# Editing a nanobody against the RimM PRC barrel

The target is the PRC barrel domain of ribosome maturation factor RimM from Baumannia cicadellinicola subsp. Homalodisca coagulata.

Target sequence: DGDYYWKDLIGCQVETINSYQLGKVIDLIETGSNDVMVVQANQQHSTKINELLIPFIYGQVIKNVDLATHIIKVDWDPEF

Starting nanobody, numbered sequentially: EVQLVESGGGLVQAGGSLRLSCVASGITSNLEYMAWYRQPPGNERDWVATIQGGRPNYADSVKGRFTVSRDNAKNTLYLQMNSLEPEDTATYYCWDMRKRIWGQGTLVTVSS

The two are predicted to dock like this:
């Protein structure tokens, strides 16, 4: 339904351009322009589930989407 | 009922500065997952900046010029815009990403 990347994106591992692991895509949110990925961060650092909300914007934020390896590379500041 | 109200827009000359405010009314939000978007006249809404857990991220076109911050005691999100350019002309919206609510917008016009 125009979101052919949604089904392919859920479950992908997300890492920064410096190979820092951010977590796994668990959902997407529509905004009427760009979609926003909901990325479940590593829970071993907290008693709470930590999520990142990352805009799916090619070039600016999303640097590479490799569906064969299920890895998405992003330019995102991950300081928790 | 939660509402977001932007203010601080106006007419400014290129090179100038403005600070936008987004006041959350009606409650409990700690402004944990907030964003600024803008819609230039006749164009799509564009992402400007996000703040999550105190961590800001910016669109390339505004990095180094715009700073997002928040004051949880006042339930207010801020966007400090410096070195404004005519291309920054837009209606600016704040967005609560978890509640999926948008503000009404505040118009910024940058004249050359």

All structures and binding outcomes here are predictions, with no measurements behind them.

## R98Q + R100Y

Following R98Q + R100Y, predicted binding is reduced. In the starting CDR3, Arg98 forms a salt bridge with target Glu51 and Arg100 rests against target Ile29. Glutamine cannot preserve that charge pair, but the variant has no reliable pose to explain the loss. The starting design remains the baseline.

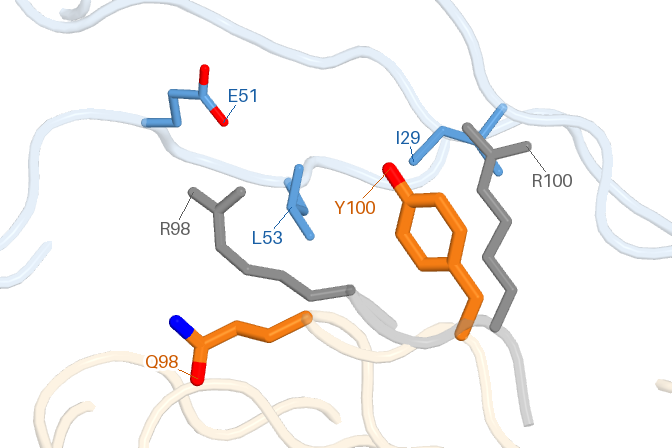
R98Q + R100Y near target Ile29, Glu51 and Leu53, with old side chains gray, new ones orange and target residues blue. Dashes in these pictures mark polar contacts in a single prediction; the text follows the consensus of the predictions, so the two can differ.

## N30D + R55N

Per the model, binding after N30D + R55N moves upward. CDR1 position 30 makes no lasting contact either way. In CDR2, Arg55's salt bridge to target Asp77 gives way to hydrogen bonds from Asn55 to the backbone of target Asp77 and Glu79, while binder Glu32 reaches target Lys48. A short amide may fit this loop better, though neither edit is isolated. Both enter the baseline.

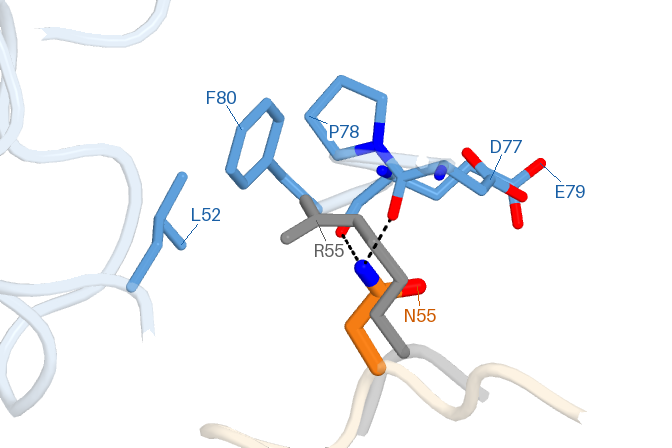
R55N beside target Asp77, Pro78, Glu79 and Phe80.

## Y58N + R98E

Bearing Y58N + R98E, the binder is predicted to bind less strongly. CDR2 position 58 loses a faint contact with target Gln60, and position 98 grazes target Leu53 instead of Glu51. Binder Glu32, Asp60 and Trp95 also lose packing. Neither edit is kept.

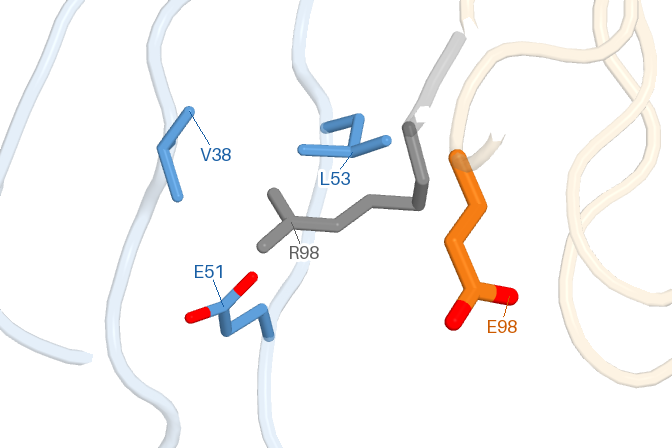
R98E with target Val38, Glu51 and Leu53.

## Y33L + Q52T

With Y33L + Q52T, the binder underperforms the baseline in prediction. CDR1 Tyr33 lies against target Ile49, Glu51 and Leu53 and hydrogen-bonds to the Glu51 backbone; leucine hardly reaches this strand. CDR2 position 52 trades its bond to the target Leu53 backbone for one to Glu79. Either loss could matter, and both edits are dropped.

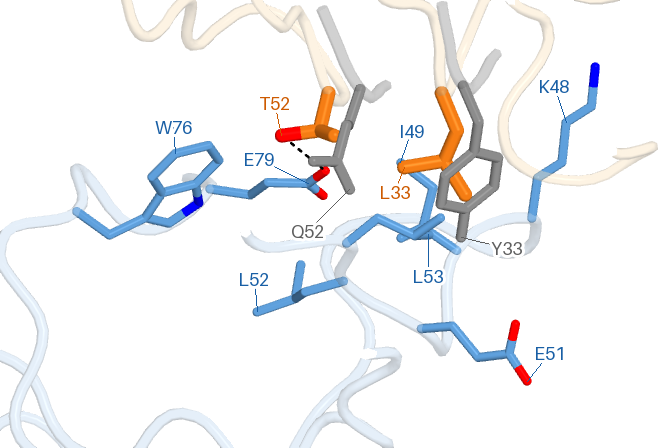
Y33L + Q52T among target Ile49, Glu51, Leu53 and Glu79.

## R98E

The R98E variant loses predicted affinity and is set aside. Glu98 only brushes target Leu53, and binder Glu32 leaves target Lys48. Although baseline Arg98 merely skims target Glu51, a negative charge near that carboxylate is plausibly unfavorable.

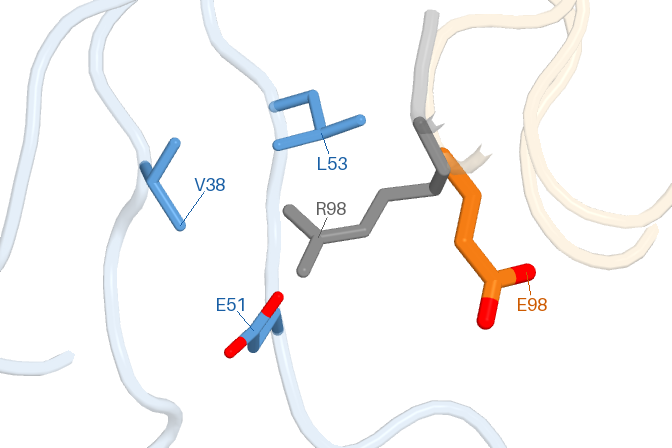
R98E near target Val38, Glu51 and Leu53.

## T50H + Y58D

Computed affinity after T50H + Y58D: reduced. In the baseline CDR2, Thr50 sits against target Trp76 and Tyr58 grazes target Gln60. Histidine might crowd the tryptophan, but the variant's placement is too uncertain to tell. The baseline stands.

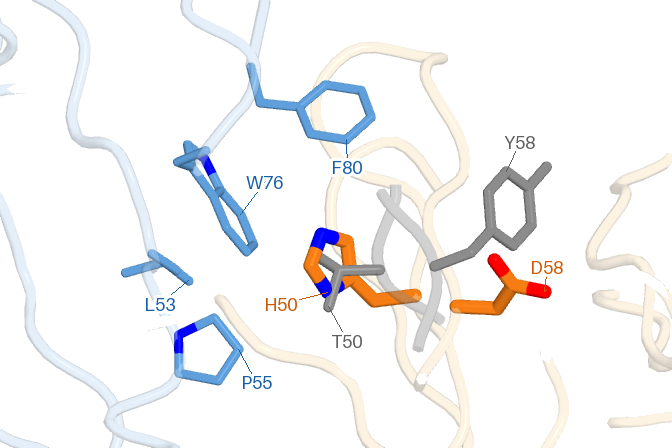
T50H + Y58D with target Leu53, Pro55, Trp76 and Phe80.

## N57V + R100W

Following N57V + R100W, modelled binding is sharply reduced. CDR2 Asn57 nestles against target Trp76 and Asp77 and hydrogen-bonds to the latter's backbone, which valine's side chain cannot do. Trp100 adds bulk where arginine met target Ile29. No dependable pose emerges, and neither edit is retained.

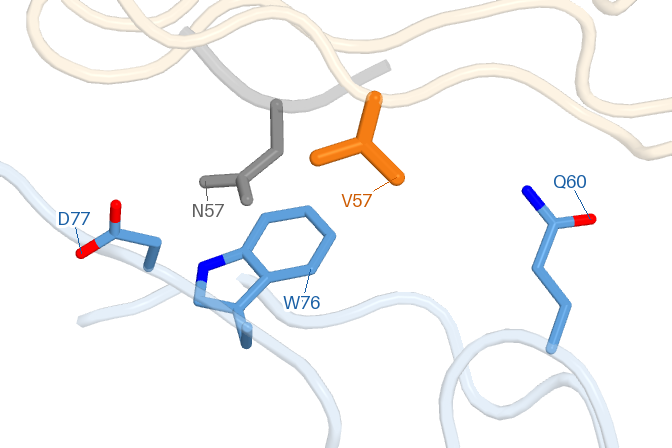
N57V with target Gln60, Trp76 and Asp77.

## E32H

Per the model, binding after E32H moves downward. CDR1 Glu32's salt bridge with target Lys48 disappears, and the binder adopts a different pose with His32 against target Phe80. The charge pair may help orient the binder, so Glu32 appears useful; it stays.

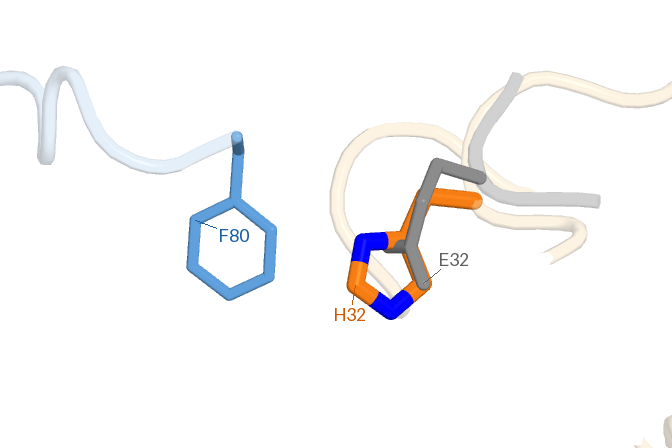
E32H beside target Phe80, with the old binder laid onto the new pose.

## R98K

Bearing R98K, the binder is expected to bind about as strongly as the baseline. Lys98 forms a salt bridge with target Glu51, while binder Glu32 loses target Lys48. Alongside R98E, this suggests that positive charge matters more here than exact shape. Arg98 remains.

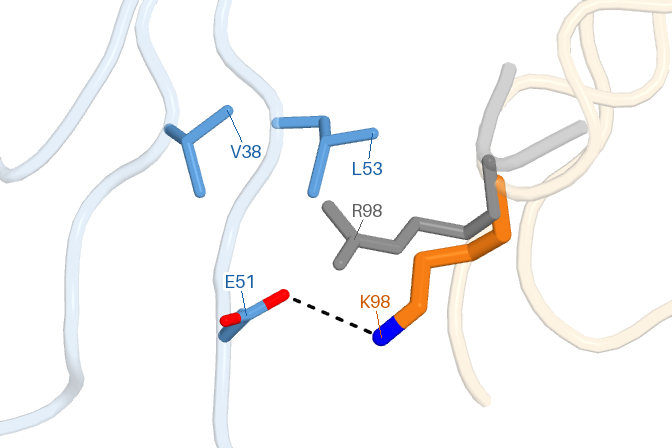
R98K near target Val38, Glu51 and Leu53.

## G53M + N57L

With G53M + N57L, the modelled binder falls below the baseline. In CDR2, Met53 finds no stable partner, and Leu57 gives up target Trp76 and Asp77 for a glancing contact with Val61. Framework Trp47 also loses target Trp76. Loosening around that tryptophan may explain the result, and both edits are discarded.

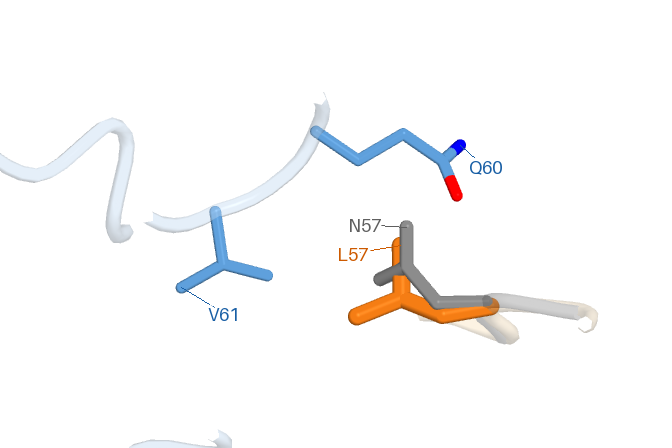
N57L near target Gln60 and Val61, with the old binder laid onto the new pose.

## S29A + R100E

The S29A + R100E variant gains predicted affinity and becomes the baseline. CDR1 position 29 has no persistent contact before or after, and Glu100 leans on target Ile29 as arginine did. The contacts do not explain the gain, and neither edit can be credited alone.

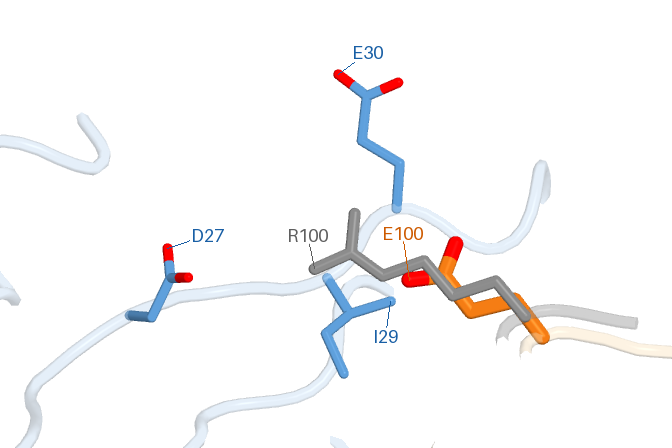
R100E beside target Asp27, Ile29 and Glu30.

## P56R

Predicted affinity after P56R: greatly improved. Either residue at this CDR2 position only skims target Asp77. Nearby, binder Gln52 gains contact with target Leu52 and binder Asn55 hydrogen-bonds to target Trp76, although Asn55 and Met97 lose packing against target Glu79 and Val36, respectively. Removing proline's backbone constraint may let the loop settle better. Arg56 joins the baseline.

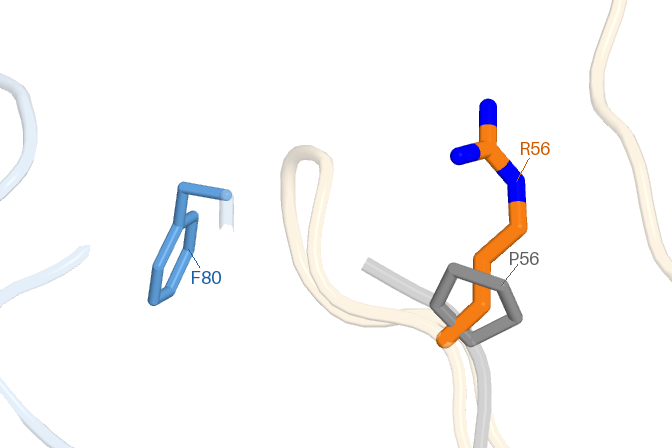
P56R shown with target Phe80.

## N57V

Following N57V alone, predicted binding falls steeply. Val57 still meets target Trp76 but loses Asp77 and its backbone hydrogen bond. Binder Trp47 and Thr50 also come away from Trp76, suggesting that the asparagine holds a wider patch in place. Asn57 stays.

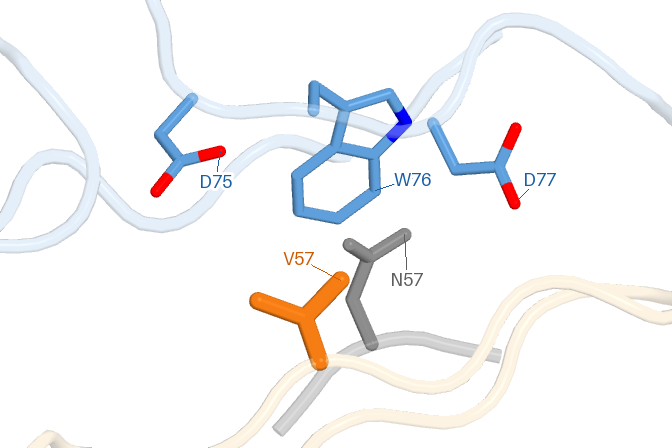
N57V beside target Asp75, Trp76 and Asp77.

## R98D + E100H

Per the model, binding after R98D + E100H moves far below the baseline. Asp98 has no steady partner where Arg98 paired with target Glu51, while His100 keeps target Ile29. Charge reversal is a plausible cause, given R98E, though histidine may contribute. Neither edit is kept.

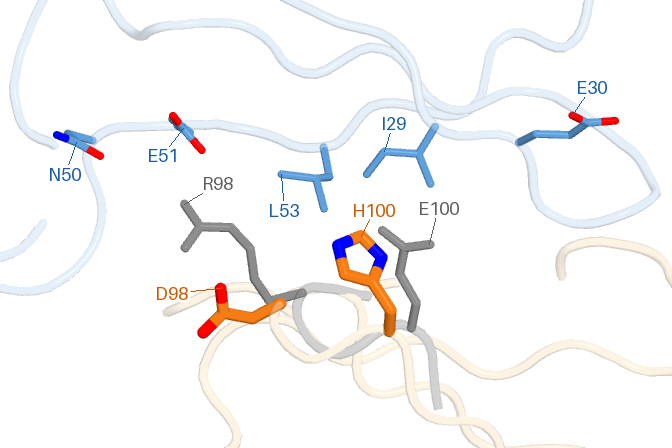
R98D + E100H with target Ile29, Glu30 and Glu51.

## Y33A + Y58F

Bearing Y33A + Y58F, the binder is predicted to bind much less strongly. Of the tyrosine's contacts, Ala33 retains just a trace with target Leu53, and Phe58 loses a marginal contact with target Gln60. The missing ring at position 33 seems the likelier cause, though it is not isolated. The baseline holds.

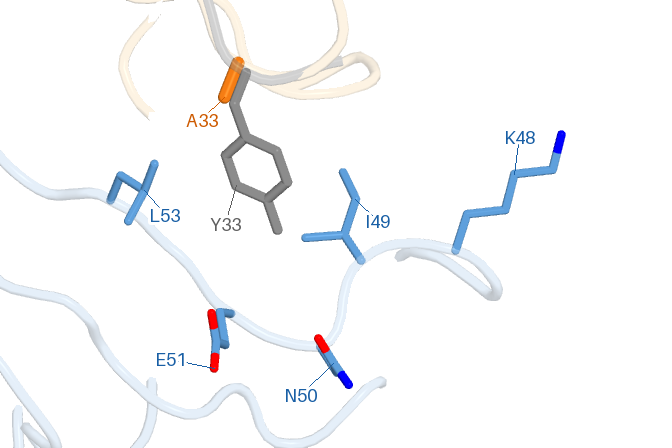
Y33A near target Ile49, Glu51 and Leu53.

## E32Y + N55R

With E32Y + N55R, the binder trails the baseline by a wide predicted margin. Position 32 shifts from target Lys48 to Ile49. Arg55 bonds to the target Pro78 backbone but forfeits asparagine's bonds to Trp76, Asp77 and Glu79. This fits a preference for the short amide, though either edit could be responsible. Both are dropped.

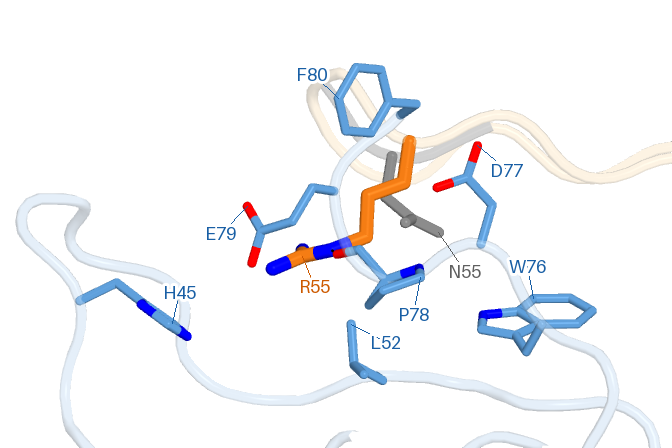
N55R among target Leu52, Trp76, Asp77, Pro78 and Glu79.

## E32G + Y33V

The E32G + Y33V variant suffers a large loss of computed affinity and is not kept. Gly32 loses target Lys48, and Val33 retains only target Leu53. Binder Gln52 gains a bond to the target Glu51 backbone, apparently too little to compensate.

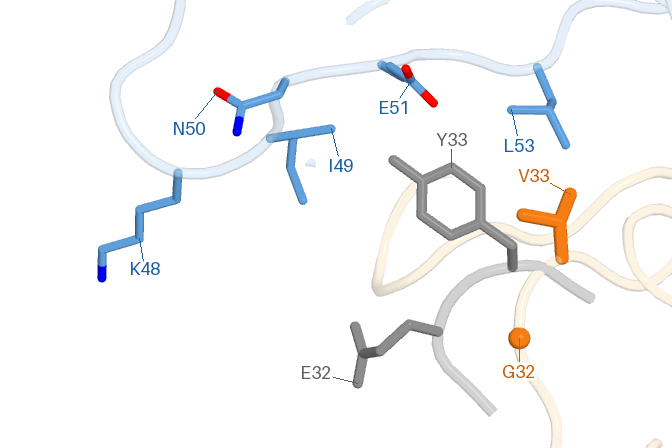
E32G + Y33V near target Lys48, Ile49, Glu51 and Leu53.

## Y33P

Modelled affinity after Y33P: greatly reduced. Pro33 touches target Leu53 but loses Ile49 and Glu51, and binder Glu32, Gln52 and Asn55 rearrange their contacts. This single edit supports a need for tyrosine's reach and hydroxyl, although proline may also distort CDR1. Tyr33 remains.

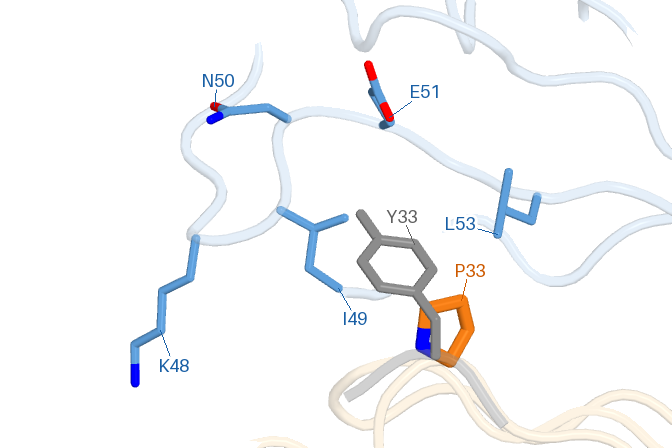
Y33P beside target Ile49, Glu51 and Leu53.

## N55G + E100R

Following N55G + E100R, predicted binding is much weaker. Gly55 keeps only a backbone hydrogen bond with target Glu79. Arg100 still meets target Ile29, but binder Arg98 loses its salt bridge to target Glu51. Both losses may contribute, and the baseline is unchanged.

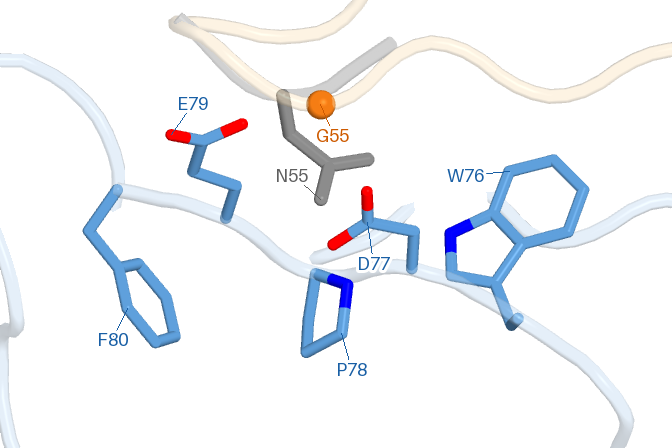
N55G with target Trp76, Asp77, Glu79 and Phe80.

## S29A + N30D + R55N + P56R + R100E

The best design carries these edits, has a confidently modelled interface, and is predicted to bind far better than the start.

Final sequence: EVQLVESGGGLVQAGGSLRLSCVASGITADLEYMAWYRQPPGNERDWVATIQGGNRNYADSVKGRFTVSRDNAKNTLYLQMNSLEPEDTATYYCWDMRKEIWGQGTLVTVSS

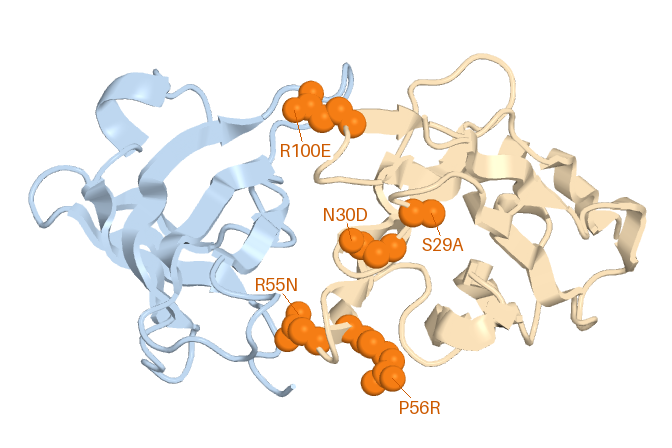
The final complex, with the target pale blue, the binder pale orange and side chains that differ from the start as orange spheres.

The predictions favor side chains that hydrogen-bond to the target's exposed backbone while fitting against its hydrophobic residues. Binder Tyr33 and Gln52 do this along the target's Glu51 to Leu53 strand, and the short amides Asn55 and Asn57 do it along its Trp76 to Phe80 loop. They also favor a positive residue at binder position 98 for target Glu51, glutamate at 32 near target Lys48, and arginine over proline at 56, probably through an indirect effect.

Binder Trp47, Trp95 and Met97 supply hydrophobic contact, and framework Tyr37, Arg45 and Asp60 add hydrogen bonds, but alternatives there are untested. The predictions argue against smaller nonpolar residues at binder position 33, aliphatic ones at 57 and acidic ones at 98 and, on the evidence of paired edits only, against arginine or glycine at 55.